Researcher: The binder, a nanobody, covers a largely helical face of the bacterial addiction module toxin RelE, where charged and hydrophobic side chains lie close together.

The target sequence is: MSAMKLIEITDAAKNDMRLLPSGQLKKVHEFIYHKLSRRTKPMDEYEDTYRVKANFFKCNIESLSIYFEKEPRGKLIIARITAKTGPY

The starting nanobody is: EVQLVESGGGLVQAGGSLRLFCAASGFTFSNYNMAWLRQAPGKRREWVALIFTDGDTSYADSVKDRFTISRDNAKNTVSLQMNSLKPEDTAIYFCARLDLLEVDLWGQGTQVTVSS

The predicted pose of the binder on its target:
């Protein structure tokens, strides 16, 4: 089953996901496995995606932000999934 | 004793239909999201369909409007109705249990072959 190693979801991101209703989990799955995993351009060329630092990015999907790292070989590591911030 | 067993695969002509079944045992089925994935020869395993514990579903674009995933919590089964089959649908189909979005249990797979 080795072909599934293009995406890693960290324990922190899994804990974040436990707090999400299924409707939001569906959107997260669609984004990660049907959009993000298929991207061929540099990540900062996508309008929904912002560089946080070096190889770390933030992508906004509806009411959520997904934080991920892109490794040099192309593996994606999903680090956190948070609500978009409201008032500070 | 925790297992998923797929059935219903076989040879079918293009344009035909097939229904896959997955029997789950050894765990509280209604607590888990479930999925079908597939792997064609020489290709990476890909997501086909996902069904959440509340019955909401998600599909790969390549199978939308042709495939339907469903679950029966009383019978501990997941099924995949596949209509308008194409040769490109030829693959081993795997039933999967998800911890949220990550597969933590695989079935052994069932072969679907679509002839032209």
């Amino acid at each position: 089953m080795s072909a599934m190693k293009l995406i890693e979801i960290t324990d922190a991101a899994k804990n974040d996901m436990r707090l999400l209703p299924s409707g939001q989990l569906k959107k997260v799955h669609e984004f990660i496995y049907h959009k993000l995993s298929r991207r061929t351009k540099p990540m900062d060329e996508y309008e929904d995606t912002y560089r946080v630092k070096a190889n770390f990015f933030k992508c906004n999907i509806e009411s959520l932000s997904i934080y991920f790292e892109k490794e040099p070989r192309g593996k994606l590591i999903i680090a956190r999934i948070t609500a978009k911030t409201g008032p500070y | 004793e925790v297992q998923l067993v797929e059935s219903g695969g076989g040879l079918v002509q293009a344009g035909g239909s097939l229904r896959l079944f997955c029997a789950a045992s050894g765990f509280t089925f209604s607590n888990y999201n479930m999925a079908w994935l597939r792997q064609a020869p020489g290709k990476r395993r890909e997501w086909v369909a996902l069904i959440f514990t509340d019955g909401d579903t998600s599909y790969a674009d390549s199978v939308k409007d042709r495939f339907t995933i469903s679950r029966d919590n009383a019978k501990n089964t997941v099924s995949l109705q596949m209509n308008s089959l194409k040769p490109e649908d030829t693959a081993i189909y795997f039933c999967a249990r998800l911890d949220l979005l990550e597969v933590d249990l695989w079935g052994q797979g069932t072969q679907v072959t679509v002839s032209s």

Modeller: Every structure and outcome here is a computational prediction, and none comes from an assay. Initially, the binder's CDR3 lies against target K14, M17, R18, L25, V28 and H29. CDR2 follows the target from S22 to E30, while framework residues R44 and W47 cover target M4, L6, H29 and Y33.

Researcher: Is the E102→K variant of the binder worth synthesizing if my goal is tighter binding?

Modeller: No, it is predicted to bind far worse. E102 in CDR3 forms a salt bridge with target K14, and the lysine variant has no reliable bound arrangement. Reversing the charge probably turns attraction into repulsion. The starting design remains the current lead.

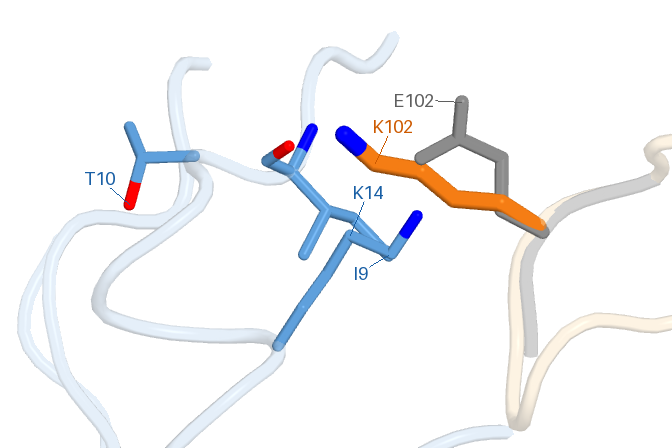
E102→K laid onto the earlier pose, with the old side chain gray, the new one orange, and target I9, T10 and K14 blue. Here and below, any dashes link polar atoms that lie close in one sampled model; a bond that most other predictions lack is treated as absent in the text.

Researcher: Rate T57→Y as positive, negative or null for affinity.

Modeller: Null, the prediction suggests. This CDR2 residue hydrogen-bonds to target K26 through the backbone, as does tyrosine, which may explain the tolerance. Binder D99 loses its salt bridge to target R18, without an evident net cost. T57 stays.

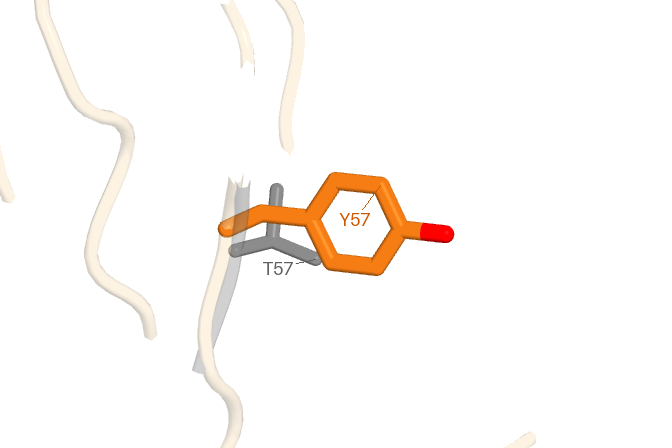
T57→Y, with no target residue near enough to draw.

Researcher: What is the net effect of S58→D?

Modeller: A predicted loss in binding. S58 in CDR2 rests against target K26 and hydrogen-bonds to target E30, whereas the variant cannot be placed with confidence. Aspartate may be repelled by that glutamate. The change is dropped.

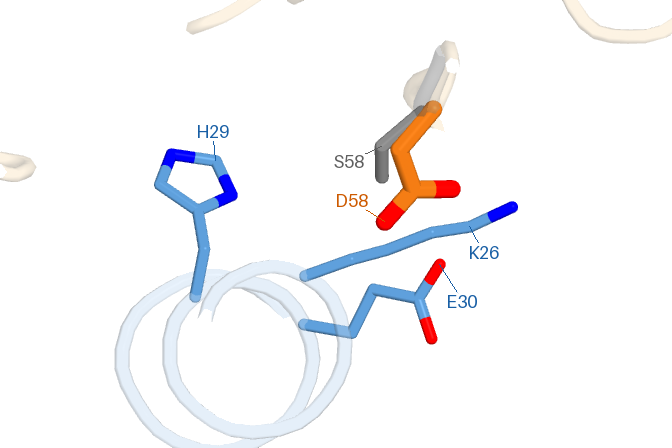
S58→D laid onto the earlier pose, beside target K26, H29 and E30.

Researcher: Do D54→H and S58→Y together push affinity up or down?

Modeller: Down, as modelled. In the current lead, these CDR2 residues hydrogen-bond to target S22 and E30 respectively. No dependable complex emerges with the rings in their place. They may be too bulky, but this trial cannot separate their effects. Neither is kept.

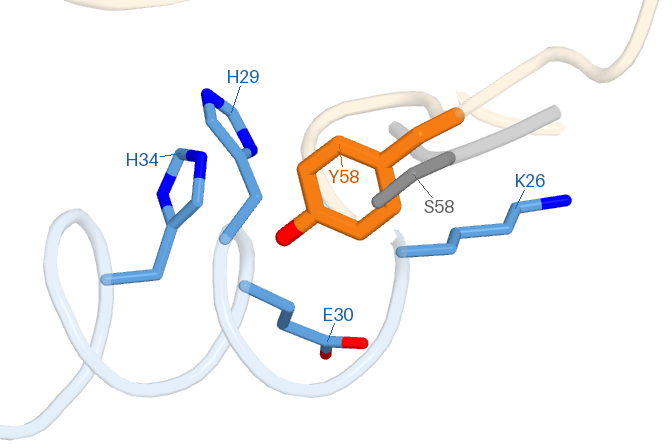
S58→Y beside target K26, H29, E30 and H34.

Researcher: Report the expected outcome of D56→W relative to the current lead.

Modeller: Likely impaired. D56 in CDR2 makes a salt bridge with target K26, and the variant's placement is uncertain. A large neutral ring cannot replace that charge pairing, which plausibly accounts for the loss. D56 stays.

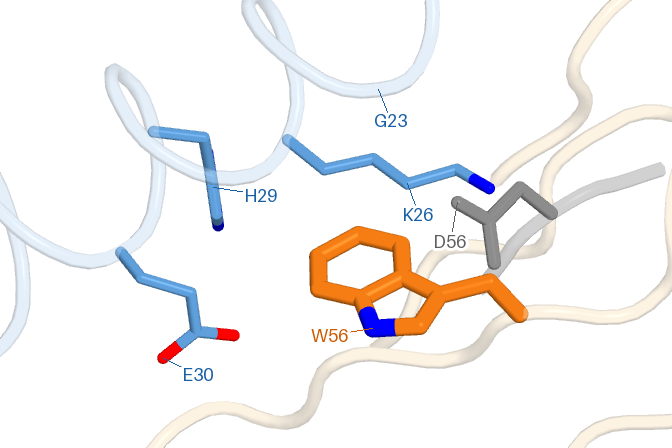
D56→W beside target G23, K26, H29 and E30.

Researcher: Is L100→V better, worse or the same for binding?

Modeller: Better, by prediction. Leucine at this CDR3 position touches target K14, M17 and R18. Valine keeps M17 and R18 but trades K14 for target L25. Its compact, branched shape may sit more comfortably on the hydrophobic part of this surface. V100 joins the current lead.

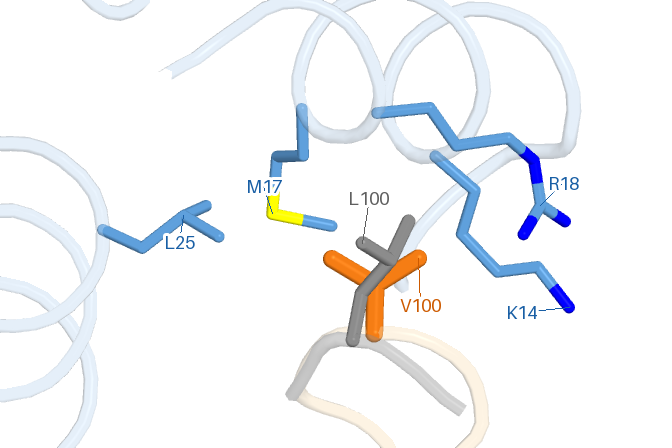
L100→V among target K14, M17, R18 and L25.

Researcher: Would D99→E be worth making for tighter binding?

Modeller: No, it is expected to bind worse. In the current lead, D99 in CDR3 forms salt bridges with target K14 and R18, while glutamate retains only R18. The charge is unchanged, so the extra length probably misplaces the carboxylate. Binder W47 gains contact with target H34, apparently without compensating. D99 stays.

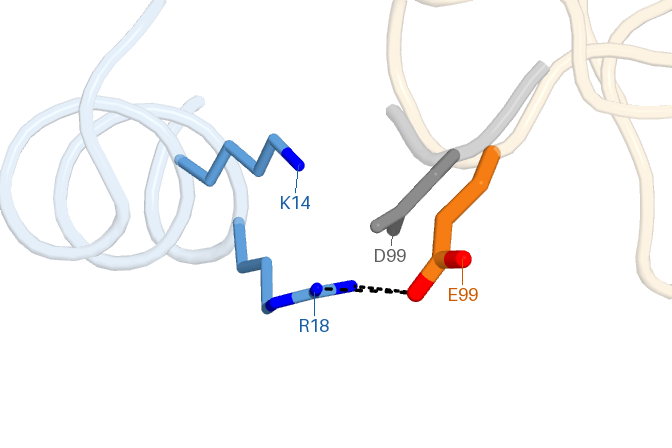
D99→E beside target K14 and R18.

Researcher: How would you rate F52→Q for affinity: positive, negative or null?

Modeller: Positive, according to the prediction. F52 in CDR2 lies against target S22, L25 and K26. Glutamine gives up K26, keeps the others and hydrogen-bonds to the backbone of S22, which phenylalanine's ring cannot do. Elsewhere, binder D99 and E102 settle against target K14, and binder L101 gains a backbone hydrogen bond to target Y33. The benefit may therefore involve both loops. Q52 is carried forward.

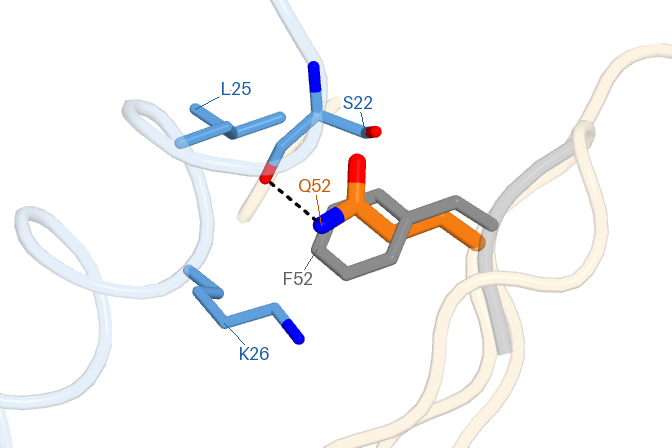
F52→Q beside target S22, L25 and K26.

Researcher: What net effect does T57→A have on binding?

Modeller: Essentially none is predicted. Alanine preserves the backbone hydrogen bond to target K26, as tyrosine does, suggesting that the side chain matters little here. The current lead keeps T57.

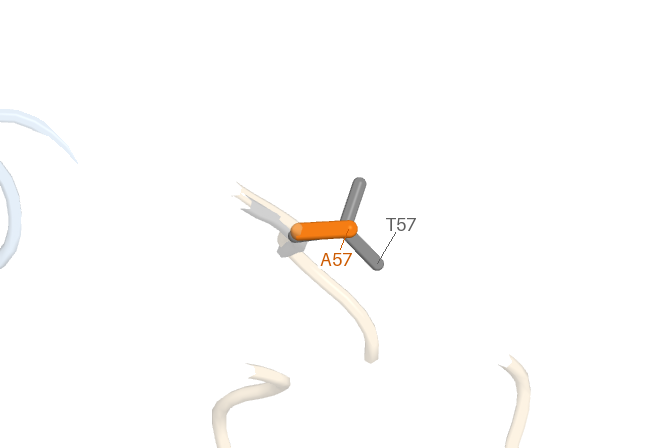
T57→A, with no target residue within drawing range.

Researcher: I'd welcome your opinion on whether D99→Y moves affinity up or down.

Modeller: Sharply down, as computed. Aspartate pairs with target K14 and R18, and the tyrosine variant finds no convincing fit. Removing the negative charge and adding bulk probably both suit this basic patch poorly. The change is discarded.

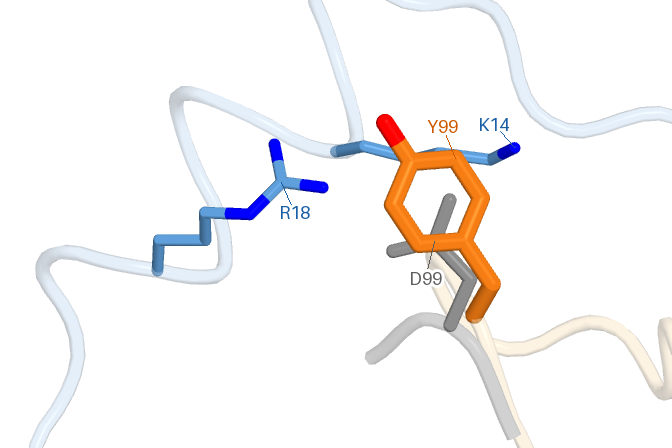
D99→Y laid onto the earlier pose, beside target K14 and R18.

Researcher: What outcome do you expect for L101→Y against the current lead?

Modeller: I expect greatly impaired binding. L101 in CDR3 nestles among target M17, L25, V28 and H29, with its backbone bond to Y33. With tyrosine, the binding geometry is unresolved. This mostly hydrophobic hollow may lack room for a rigid ring with a polar tip. L101 stays.

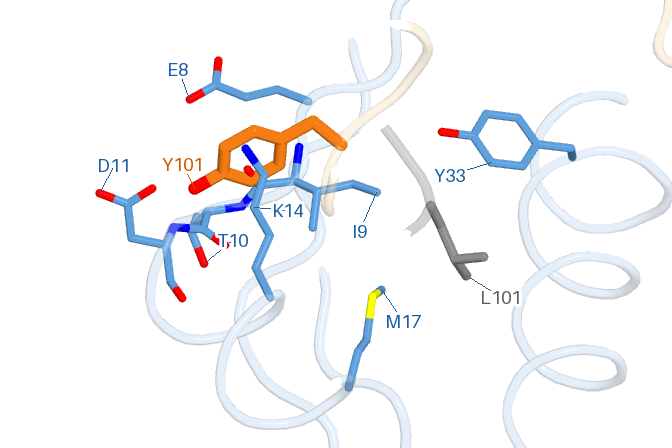
L101→Y laid onto the earlier pose, with target residues including I9, K14, M17 and Y33.

Researcher: Is L50→V better, worse or the same as the current lead?

Modeller: Far worse in the prediction. Both side chains at this CDR2 position touch target H29, so the contacts alone do not explain the drop. Perhaps the shorter valine fills the space less well. It is not kept.

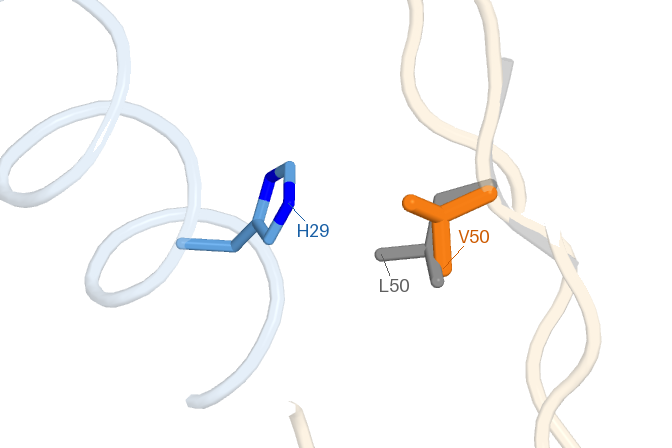
L50→V beside target H29.

Researcher: Is a variant with L50→F and T57→A worth synthesizing?

Modeller: Yes, likely so, since predicted binding improves. F50 still meets target H29, and its ring may offer the histidine a broader surface. A57 now only grazes target K26. Binder V100 gains contact with target K14, while binder D56 loses a hydrogen bond to target S22. Because T57→A alone looks neutral in the same design, phenylalanine probably supplies the gain. Both changes enter the current lead.

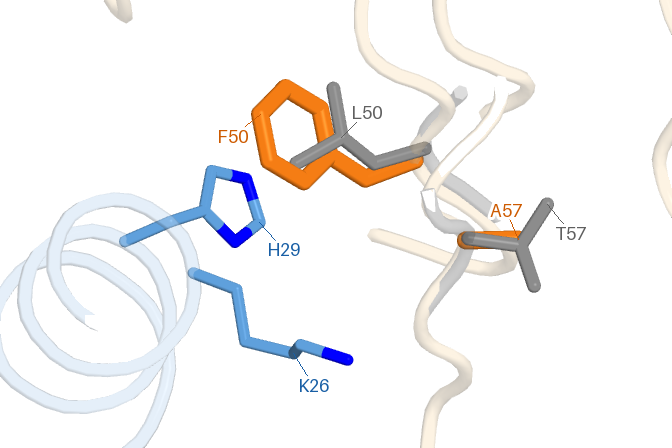
L50→F and T57→A with target K26 and H29.

Researcher: Rate D99→N for affinity: positive, negative or null?

Modeller: Strongly negative, as modelled. Asparagine replaces the salt bridges to target K14 and R18 with just a hydrogen bond to R18. Binder V100 also loses target K14, though binder S58 gains contact with target E30. Since asparagine is about the size of aspartate, the missing charge is the likely cause. D99 stays.

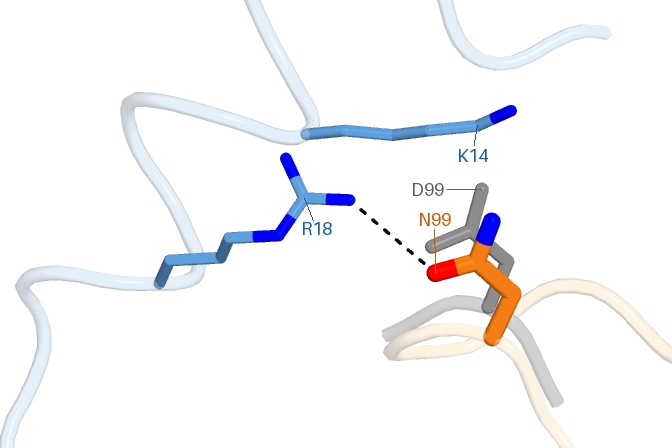
D99→N beside target K14 and R18.

Researcher: What is the net effect of combining S58→G and L101→K?

Modeller: A large predicted loss. Binder S58 leans on target K26 and binder L101 occupies the hydrophobic hollow, but the variant has no trustworthy placement. Burying lysine's charge could be costly, and glycine could loosen CDR2. The trial isolates neither change, and both are dropped.

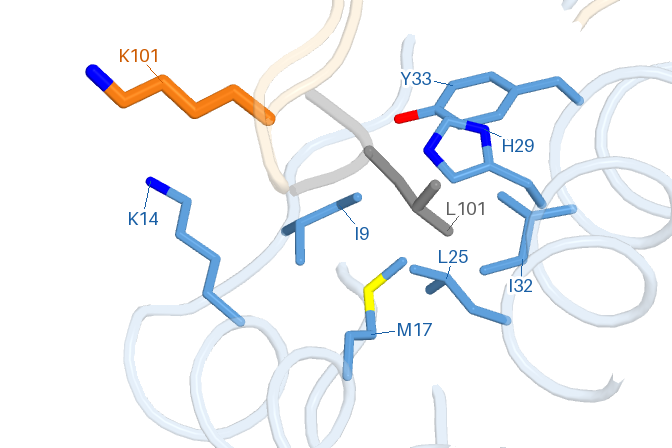
L101→K with target residues including M17, L25, H29, I32 and Y33.

Researcher: Does V100→T push affinity up or down?

Modeller: Down, by prediction. Valine contacts target K14, M17, R18 and L25, while threonine holds only M17 and R18. Their shapes are similar, so a hydroxyl in place of a methyl probably suits this nonpolar contact less well. V100 stays.

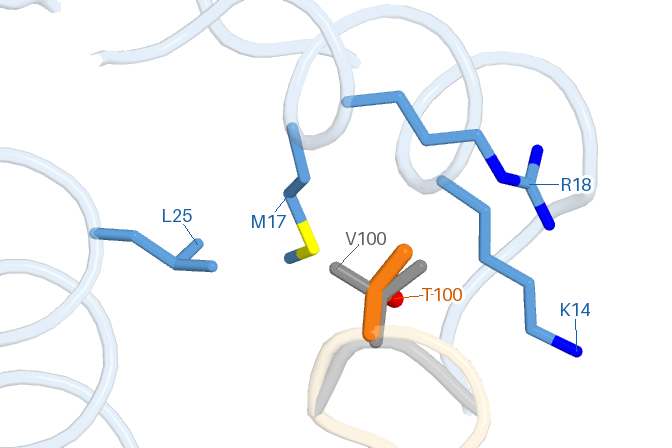
V100→T among target K14, M17, R18 and L25.

Researcher: Report the expected outcome of D56→W with L101→F.

Modeller: Likely much impaired relative to the current lead. There, binder D56 touches target S22 and pairs with K26, and binder L101 fills its hollow. The variant yields no credible complex. Tryptophan is already unfavorable alone in the starting design, and phenylalanine may crowd the hollow, though its share is unknown. Neither is kept.

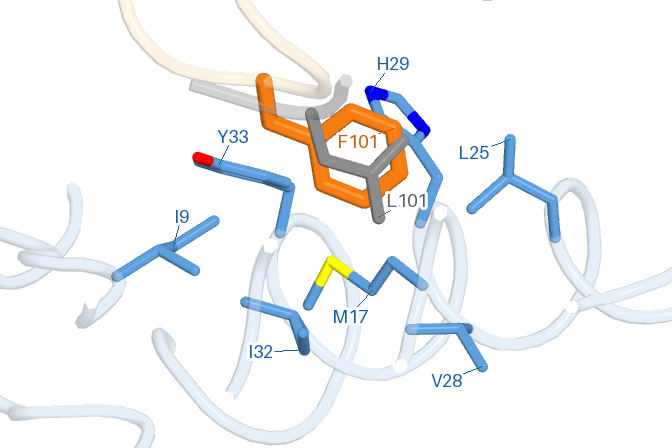
L101→F with target residues including M17, L25, V28, H29 and Y33.

Researcher: Which design comes out best overall?

Modeller: The one carrying L50→F, F52→Q, T57→A and L100→V. It is predicted to bind far better than the start, with a confidently modelled interface.

Its sequence is: EVQLVESGGGLVQAGGSLRLFCAASGFTFSNYNMAWLRQAPGKRREWVAFIQTDGDASYADSVKDRFTISRDNAKNTVSLQMNSLKPEDTAIYFCARLDVLEVDLWGQGTQVTVSS

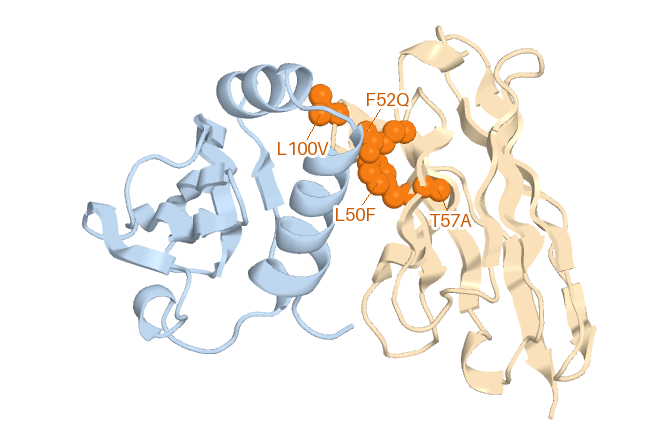
The whole final complex, with the target pale blue, the binder pale orange, and side chains that differ from the start as orange spheres.

Researcher: What does this target want from a binder?

Modeller: In CDR3, the predictions favor acids flanking aliphatic side chains. Binder D99 offers a short, negative side chain to target K14 and R18, and binder E102 also pairs with K14. Between them, compact V100 and L101 cover the surface around target M17 and L25.

In CDR2, they favor a large hydrophobic residue at 50 against target H29, glutamine at 52 to bond with the backbone of target S22, and an acid at 56 facing target K26. Binder D54 and S58 remain small and polar, although D54 is never changed alone, and position 57 is tolerant. Framework R44 and W47 add contacts whose importance is untested.

The predictions argue against lengthening or neutralizing binder D99, reversing the charge at 102, or replacing D56 with tryptophan. They also disfavor shrinking position 50, an acid at 58, a polar residue at 100, and tyrosine at 101, with less direct evidence against phenylalanine or lysine there.